The target is an HPt domain-containing protein from a Flavobacteriales bacterium, possibly one domain of a longer chain. The binding site is mostly helical, with a patch of leucines and aromatic side chains bordered by polar and charged ones.

Target sequence: MPQRHTDLSTLDRLFKGNRAQVVQWVQLYLEEAPGLFQRVEACLAKGDTDGLRAAAHELRPQAHYLGSARMLELLGLIGNCAGRAGASACTVAVGELLELGRRITAELKADVLGG

Starting design, a 94-residue minibinder: MIRELFDELYEELRSSNPSYEKVVDLKKRFIEEFKKEGIPKRYLRRLRNYFYLFFSHLEEVLENGGEEYEKVLDTFEDGLELIKRIVEEYLESQ

Backbone model:
Amino acid sequence: MPQRHTDLSTLDRLFKGNRAQVVQWVQLYLEEAPGLFQRVEACLAKGDTDGLRAAAHELRPQAHYLGSARMLELLGLIGNCAGRAGASACTVAVGELLELGRRITAELKADVLGG
Amino acid sequence: MIRELFDELYEELRSSNPSYEKVVDLKKRFIEEFKKEGIPKRYLRRLRNYFYLFFSHLEEVLENGGEEYEKVLDTFEDGLELIKRIVEEYLESQ
């Protein structure tokens, strides 16, 4: 059974079927997201609550357009949890986000960039 | 001034009856301000992708009568915050 973490139908619709623009958007995501995930991880390690919330907010619109309901859910949990209980309370959610991020990256490289 | 445009757009997003016409006008005014700033290519690539999707999505929802607007308002606010941070990052680098 396919284990798909993304659904790019919203991007396809908003770019009006222009696949090259979808590919360009995905390439930008693959270039930028590692830095954002590294910031999430670093902010957790430092207990930097404001930084963690900011990094999660930067990832949310991308998760939306990737069509990843689970990524959106984790980012929401991190934002709320960090705001209520501080960055260290987000360890489990951050761990799950980082693993999902790796799987999404592999999926996009295989399915969008050719593989 | 581009910061004033962000304030106007946040106000419109949070209004009880967001206006398609005001959103289209704000988009045009943002484009004019981006041109006046002469923003370097590394920021333009990021802005074009996020800016285009943001306004394309927002305009689509409002053009369809805004029925599901409350369900996606968080997405619009997150997208606008991302665009704003890219612009602020550029301005602070000057």

The binder's helix 3 lies against target Leu11, Leu14, Phe15, Trp25, Leu28 and Tyr65, while helix 4 meets target Glu58, Arg60, Pro61 and His64. Every structure and binding effect here is computed, not measured. Each candidate makes a substitution in the template, the best design so far, and is compared with it.

## Candidate 1: position 52

Q: Would Y52V strengthen the binder's grip on the target?

A: No, predicted binding stays roughly where it was. Binder Tyr52 rests against target Phe15, which the shorter valine only grazes. That aromatic contact appears dispensable, and the template is unchanged.

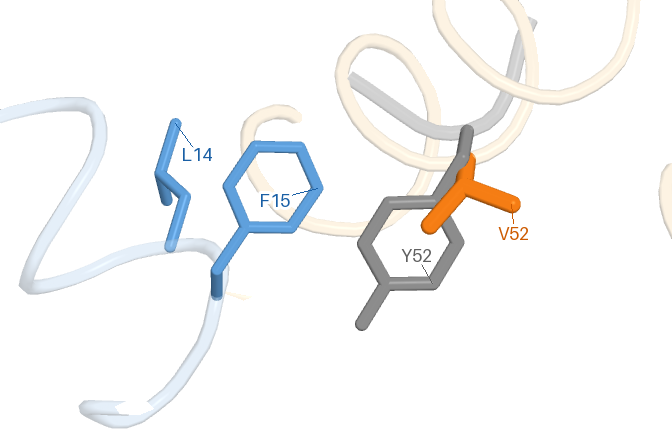
Y52V beside target Leu14 and Phe15, with the old side chain gray, the new one orange and target residues blue. The close-ups each come from a single predicted structure, whose polar contacts are dashed; the discussion ignores those that don't recur across predictions.

## Candidate 2: position 60

Q: Should I expect E60D to leave binding intact, or change it?

A: Expect it to stay intact. Binder Glu60 lies along target Arg13 and forms a salt bridge with it. Aspartate keeps the bridge and leans on target Leu14 instead, while binder Glu67 also pairs with that arginine. Either acid seems to serve, so Glu60 stays.

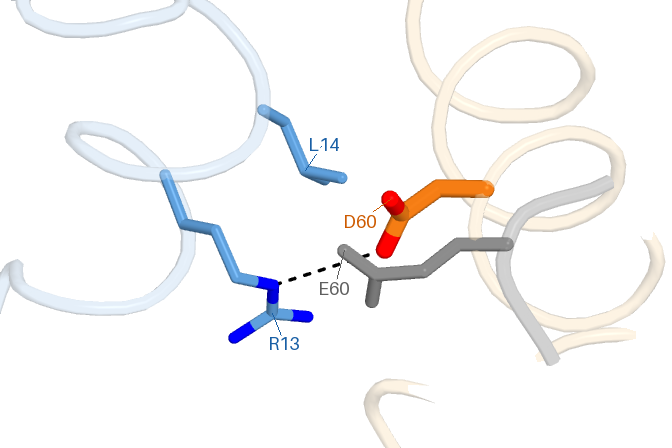
E60D with target Arg13 and Leu14.

## Candidate 3: position 78

Q: For binding, is the D78S variant an upgrade or a downgrade?

A: Neither; it is a predicted sideways move. Binder Asp78 touches target Arg60 and Pro61, pairing with the arginine's charge. Serine gives up that salt bridge and sits against target His57 and Pro61. New hydrogen bonds from binder Tyr50 and Tyr52 may compensate. Asp78 is retained.

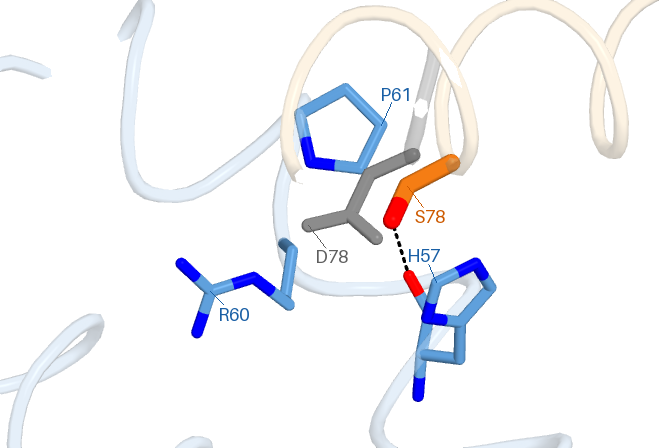
D78S with target His57, Arg60 and Pro61.

## Candidate 4: position 53

Q: Would L53F tighten the binder's hold?

A: No, it greatly weakens the predicted hold. Binder Leu53 nestles among target Leu11, Leu14, Phe15, Trp25 and Tyr65. With phenylalanine, the binder cannot be placed reliably. A broad, rigid ring probably does not fit this hydrophobic pocket, and leucine stays.

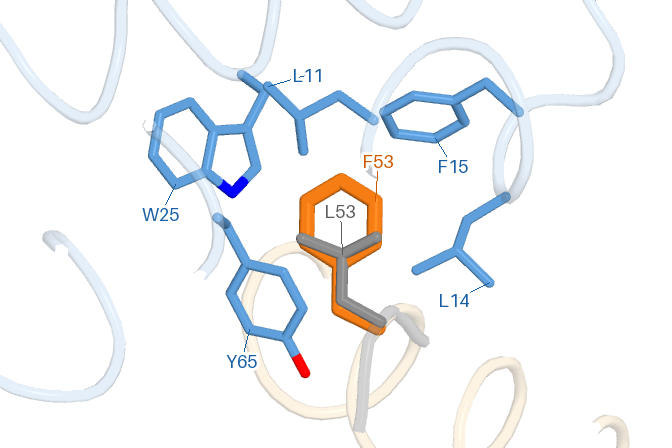
L53F among target Leu11, Leu14, Phe15, Trp25 and Tyr65.

## Candidate 5: position 81

Q: Should I expect E81D to preserve binding, or change it?

A: Expect a change for the better. Binder Glu81 has no lasting contact with the target, whereas aspartate hydrogen-bonds to target His57. The shorter, less flexible side chain plausibly holds its carboxylate where the histidine can reach it. E81D enters the template.

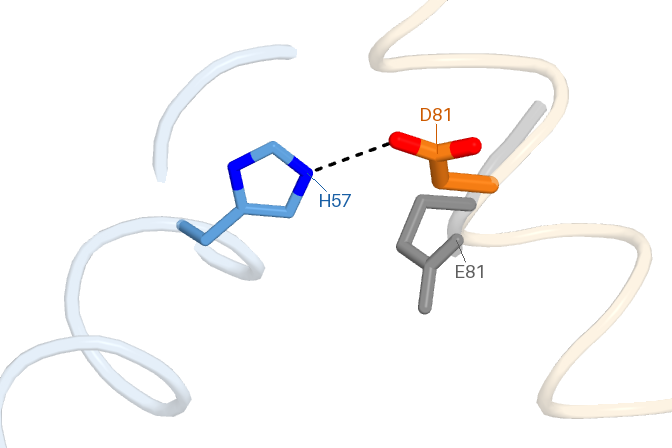
E81D with target His57.

## Candidate 6: position 49

Q: Is the N49I variant an upgrade or a downgrade?

A: Neither, by prediction. Binder Asn49 touches target Leu28, and isoleucine extends the contact to target Gln24 and Trp25. Nearby, binder Tyr50 gains a hydrogen bond to target Glu32 but loses its packing against target Gln62. The wider nonpolar contact brings no clear benefit in this template, which keeps Asn49.

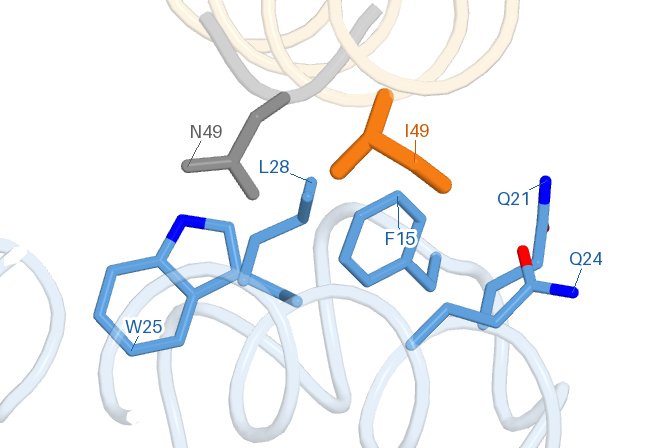
N49I with target Phe15, Gln21, Gln24, Trp25 and Leu28.

## Candidate 7: position 62

Q: Would L62A strengthen the grip?

A: No, modelled binding is about the same. Neither leucine nor alanine at this helix 3 position engages the target consistently. Contacts added elsewhere, including a hydrogen bond from binder Thr75 to target His64, make no evident difference. The substitution is dropped.

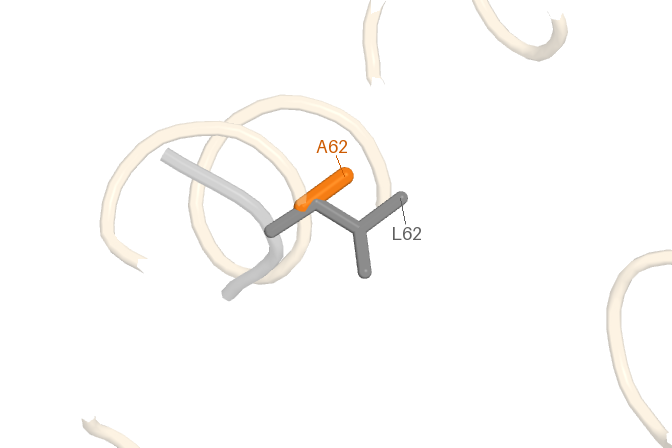
L62A, with no target residue near enough to draw.

## Candidate 8: position 43

Q: Should I expect Y43F to leave binding intact, or alter it?

A: It should leave predicted binding intact. Binder Tyr43 makes no persistent contact with the target, and neither does phenylalanine, so removing the hydroxyl takes nothing from the interface. The template stands.

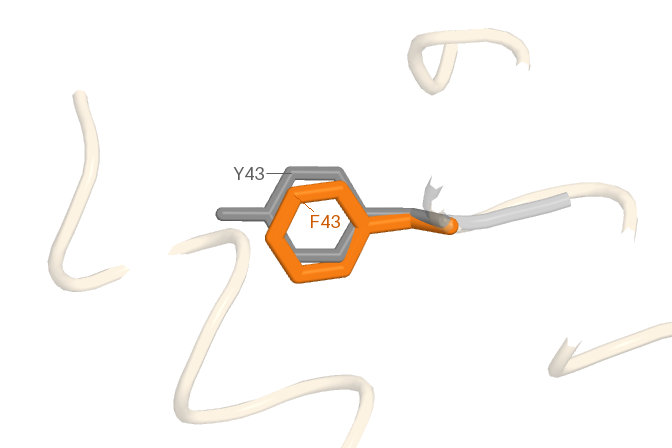
R85K is not shown; Y43F has no target residue close enough to draw.

## Candidate 9: position 85

Q: For binding, is R85K an upgrade or a downgrade?

A: It is computed to be a sideways move. Binder Arg85 lies against target Glu58 and forms a salt bridge with it. Lysine does both too, although it also sits near the like charge of target Arg39. The two bases look interchangeable, and Arg85 remains.

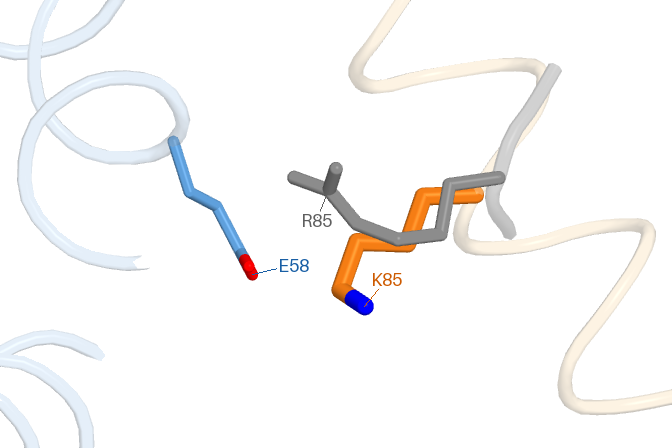
R85K with target Glu58.

## Candidate 10: position 53

Q: Would L53M give the binder a firmer grip?

A: No, the predicted grip holds level. Methionine reaches the same target residues as binder Leu53: Leu11, Leu14, Phe15, Trp25 and Tyr65. Its flexible nonpolar chain can presumably adapt to the pocket where phenylalanine could not. Leucine is kept.

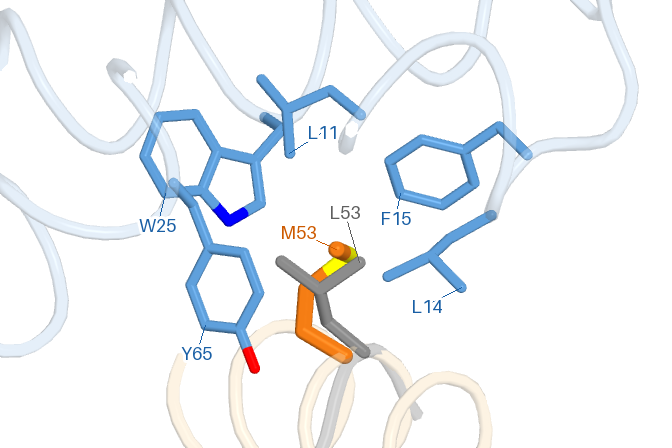
L53M among target Leu11, Leu14, Phe15, Trp25 and Tyr65.

## Candidate 11: position 75

Q: Should I expect T75A to leave binding as it is, or change it?

A: The prediction is a change for the better. Alanine rests against target His64, as binder Thr75 does. The gains lie elsewhere: binder Phe54 now meets target Pro61 and Tyr65, and binder Asp81 settles against target His57. A smaller, helix-friendly residue may let the surfaces seat more closely. The template now carries T75A/E81D.

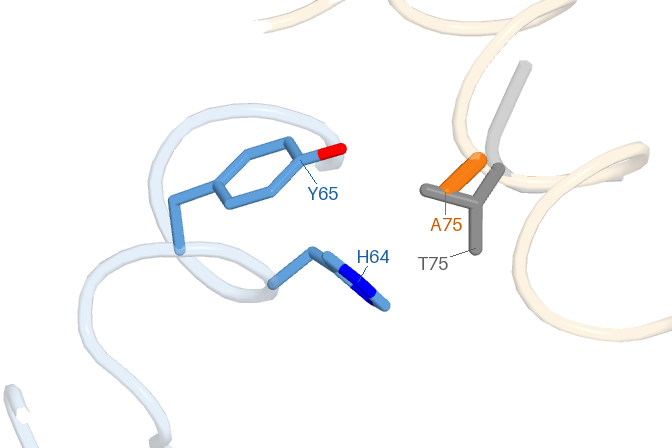
T75A with target His64 and Tyr65.

## Candidate 12: position 85

Q: Is the R85L variant an upgrade or a downgrade?

A: Neither, in the modelled complex. Leucine still touches target Glu58, losing both binder Arg85's salt bridge to it and the like-charge approach to target Arg39. Attraction and repulsion may roughly cancel, which would also fit the lysine result. Arginine stays.

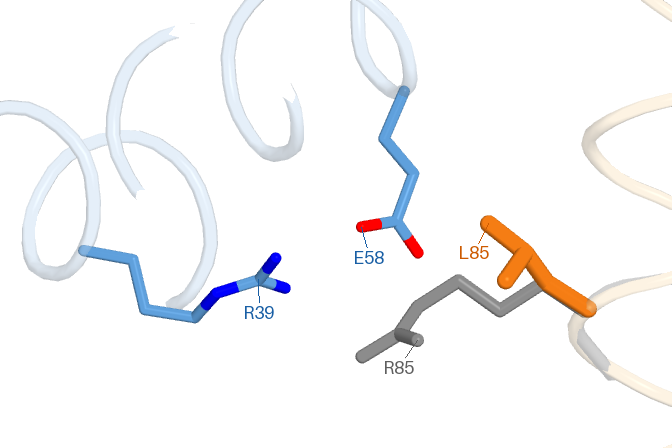
R85L with target Arg39 and Glu58.

## Candidate 13: position 82

Q: Would L82N strengthen the binder's hold?

A: No, predicted binding is far weaker. Binder Leu82 covers the nonpolar ring of target Pro61. Asparagine leaves that ring for target Glu58 and hydrogen-bonds to its backbone. The polar contact seems a poor trade for hydrophobic packing, so Leu82 is retained.

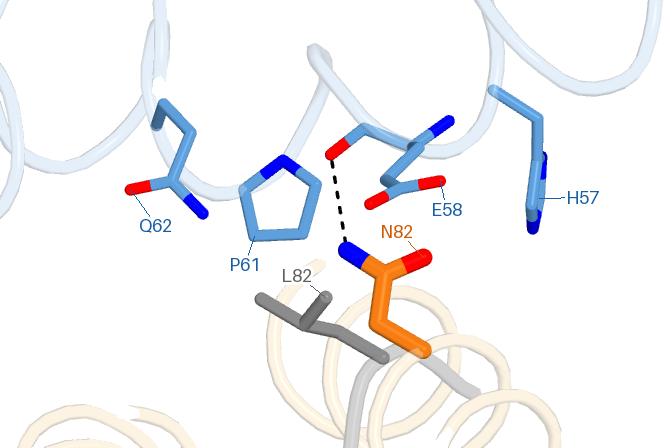
L82N with target His57, Glu58, Pro61 and Gln62.

## Candidate 14: position 81

Q: Should I expect D81I to leave binding intact, or change it?

A: Expect a large change for the worse. Binder Asp81 touches and hydrogen-bonds to target His57, while the isoleucine variant yields no trustworthy arrangement of the complex. The lost bond may be only part of the cause, since glutamate also lacked it; a branched, greasy side chain may itself suit this polar spot badly. Asp81 stays.

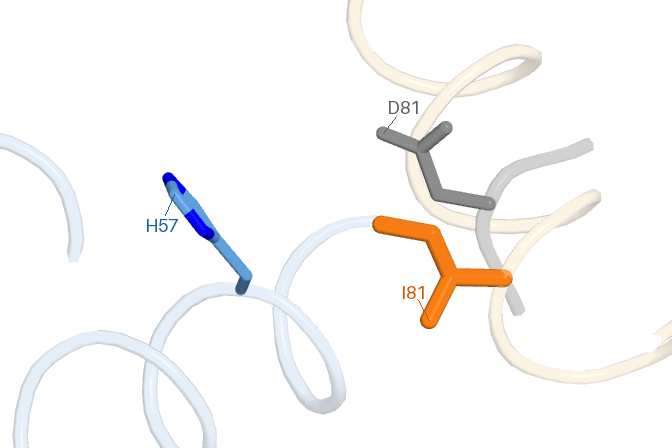
D81I with target His57.

## Candidate 15: position 60

Q: For binding, is E60P an upgrade or a downgrade?

A: A large predicted downgrade, with the binder's position left uncertain. Proline cannot reproduce binder Glu60's salt bridge to target Arg13. It also lacks the backbone NH that helical hydrogen bonding needs, so it probably distorts helix 3. It is not adopted.

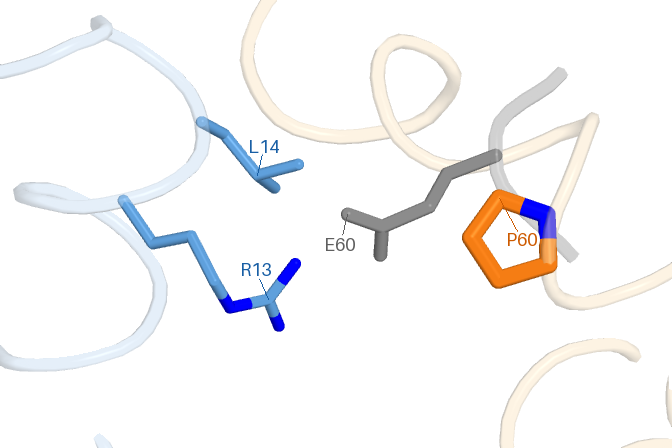
E60P, overlaid on the template's pose, with target Arg13 and Leu14.

## Candidate 16: position 54

Q: Would F54L improve the grip?

A: No, it weakens the computed grip. Binder Phe54 spans target Pro61 and Tyr65, but leucine reaches only the tyrosine. Packing is also lost between binder Tyr50 and target Leu28, and between binder Asp78 and target Pro61. The larger ring appears to fill this space better, and it stays.

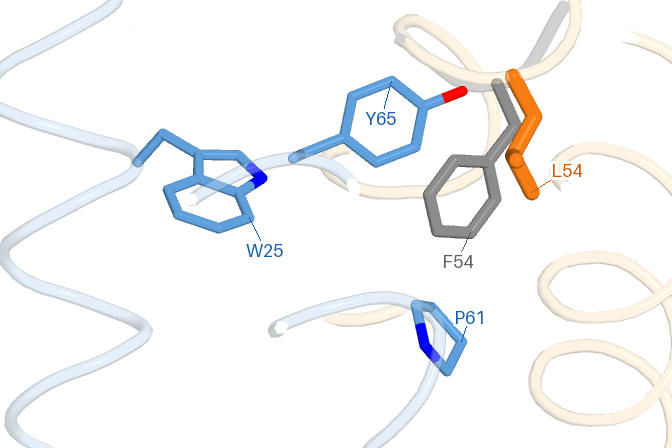
F54L with target Trp25, Pro61 and Tyr65.

## Candidate 17: position 60

Q: Should I expect E60W to preserve binding, or change it?

A: Expect it to change for the worse. Tryptophan forfeits binder Glu60's salt bridge to target Arg13 and finds no regular partner in return. With aspartate tolerated and proline harmful, this suggests that negative charge matters here. The template keeps Glu60.

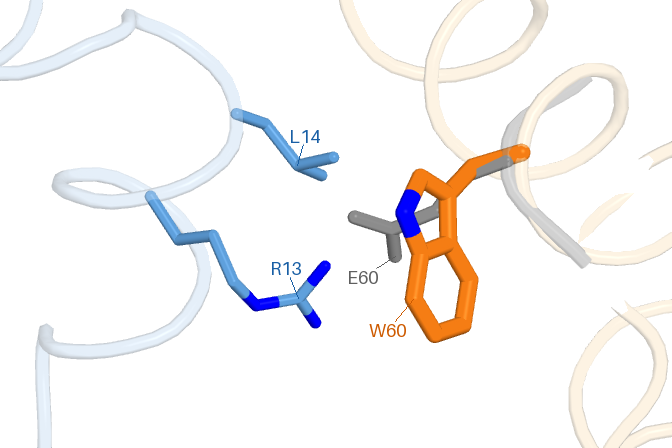
E60W with target Arg13 and Leu14.

## Candidate 18: position 49

Q: With T75A in the template, is N49I an upgrade or a downgrade?

A: A predicted upgrade. Binder Asn49 touches target Leu28, and isoleucine adds target Trp25, both suitable partners for a nonpolar side chain. Binder Tyr50 again gains a hydrogen bond to target Glu32 and loses packing against target Gln62. The same substitution was neutral before T75A, so its value may depend on that background, though the contacts do not show why. N49I is carried forward.

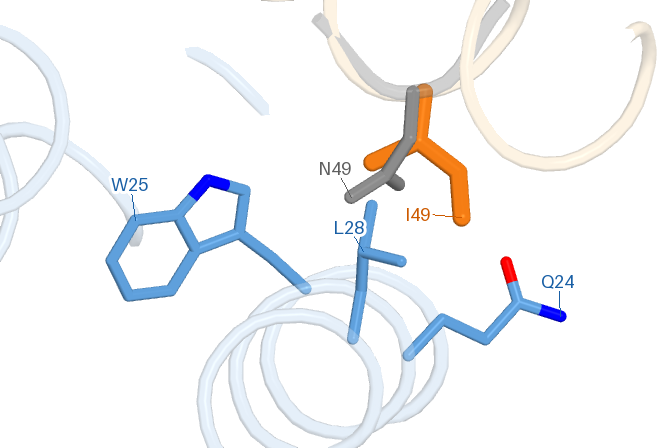
N49I with target Gln24, Trp25 and Leu28.

## What this target wants

The best design overall is N49I/T75A/E81D. It is predicted to bind far better than the starting design, with a confidently modelled interface.

Final sequence: MIRELFDELYEELRSSNPSYEKVVDLKKRFIEEFKKEGIPKRYLRRLRIYFYLFFSHLEEVLENGGEEYEKVLDAFEDGLDLIKRIVEEYLESQ

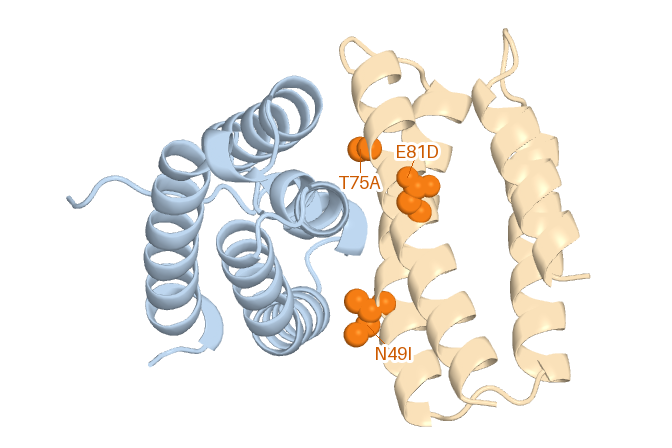
The final complex, with the target pale blue, the binder pale orange and the side chains that differ from the start as orange spheres.

The predictions favor a hydrophobic center. On the binder, that means leucine or methionine at 53 for the pocket around target Phe15 and Trp25, phenylalanine at 54 across target Pro61 and Tyr65, and leucine at 82 over target Pro61. Alanine suits binder position 75 beside target His64, and with it in place, isoleucine at 49 helps against target Trp25 and Leu28.

Around this center, they favor aspartate at binder position 81 for target His57 and either acid at 60 for target Arg13. Binder positions 43, 52, 62, 78 and 85 tolerate the substitutions tried, so not every salt bridge appears essential. Binder Arg45, Arg46, Tyr50 and His57 also contact the target but remain untested.

The predictions argue most strongly against phenylalanine at binder position 53, proline at 60, isoleucine at 81 and asparagine at 82, and more moderately against leucine at 54 and tryptophan at 60.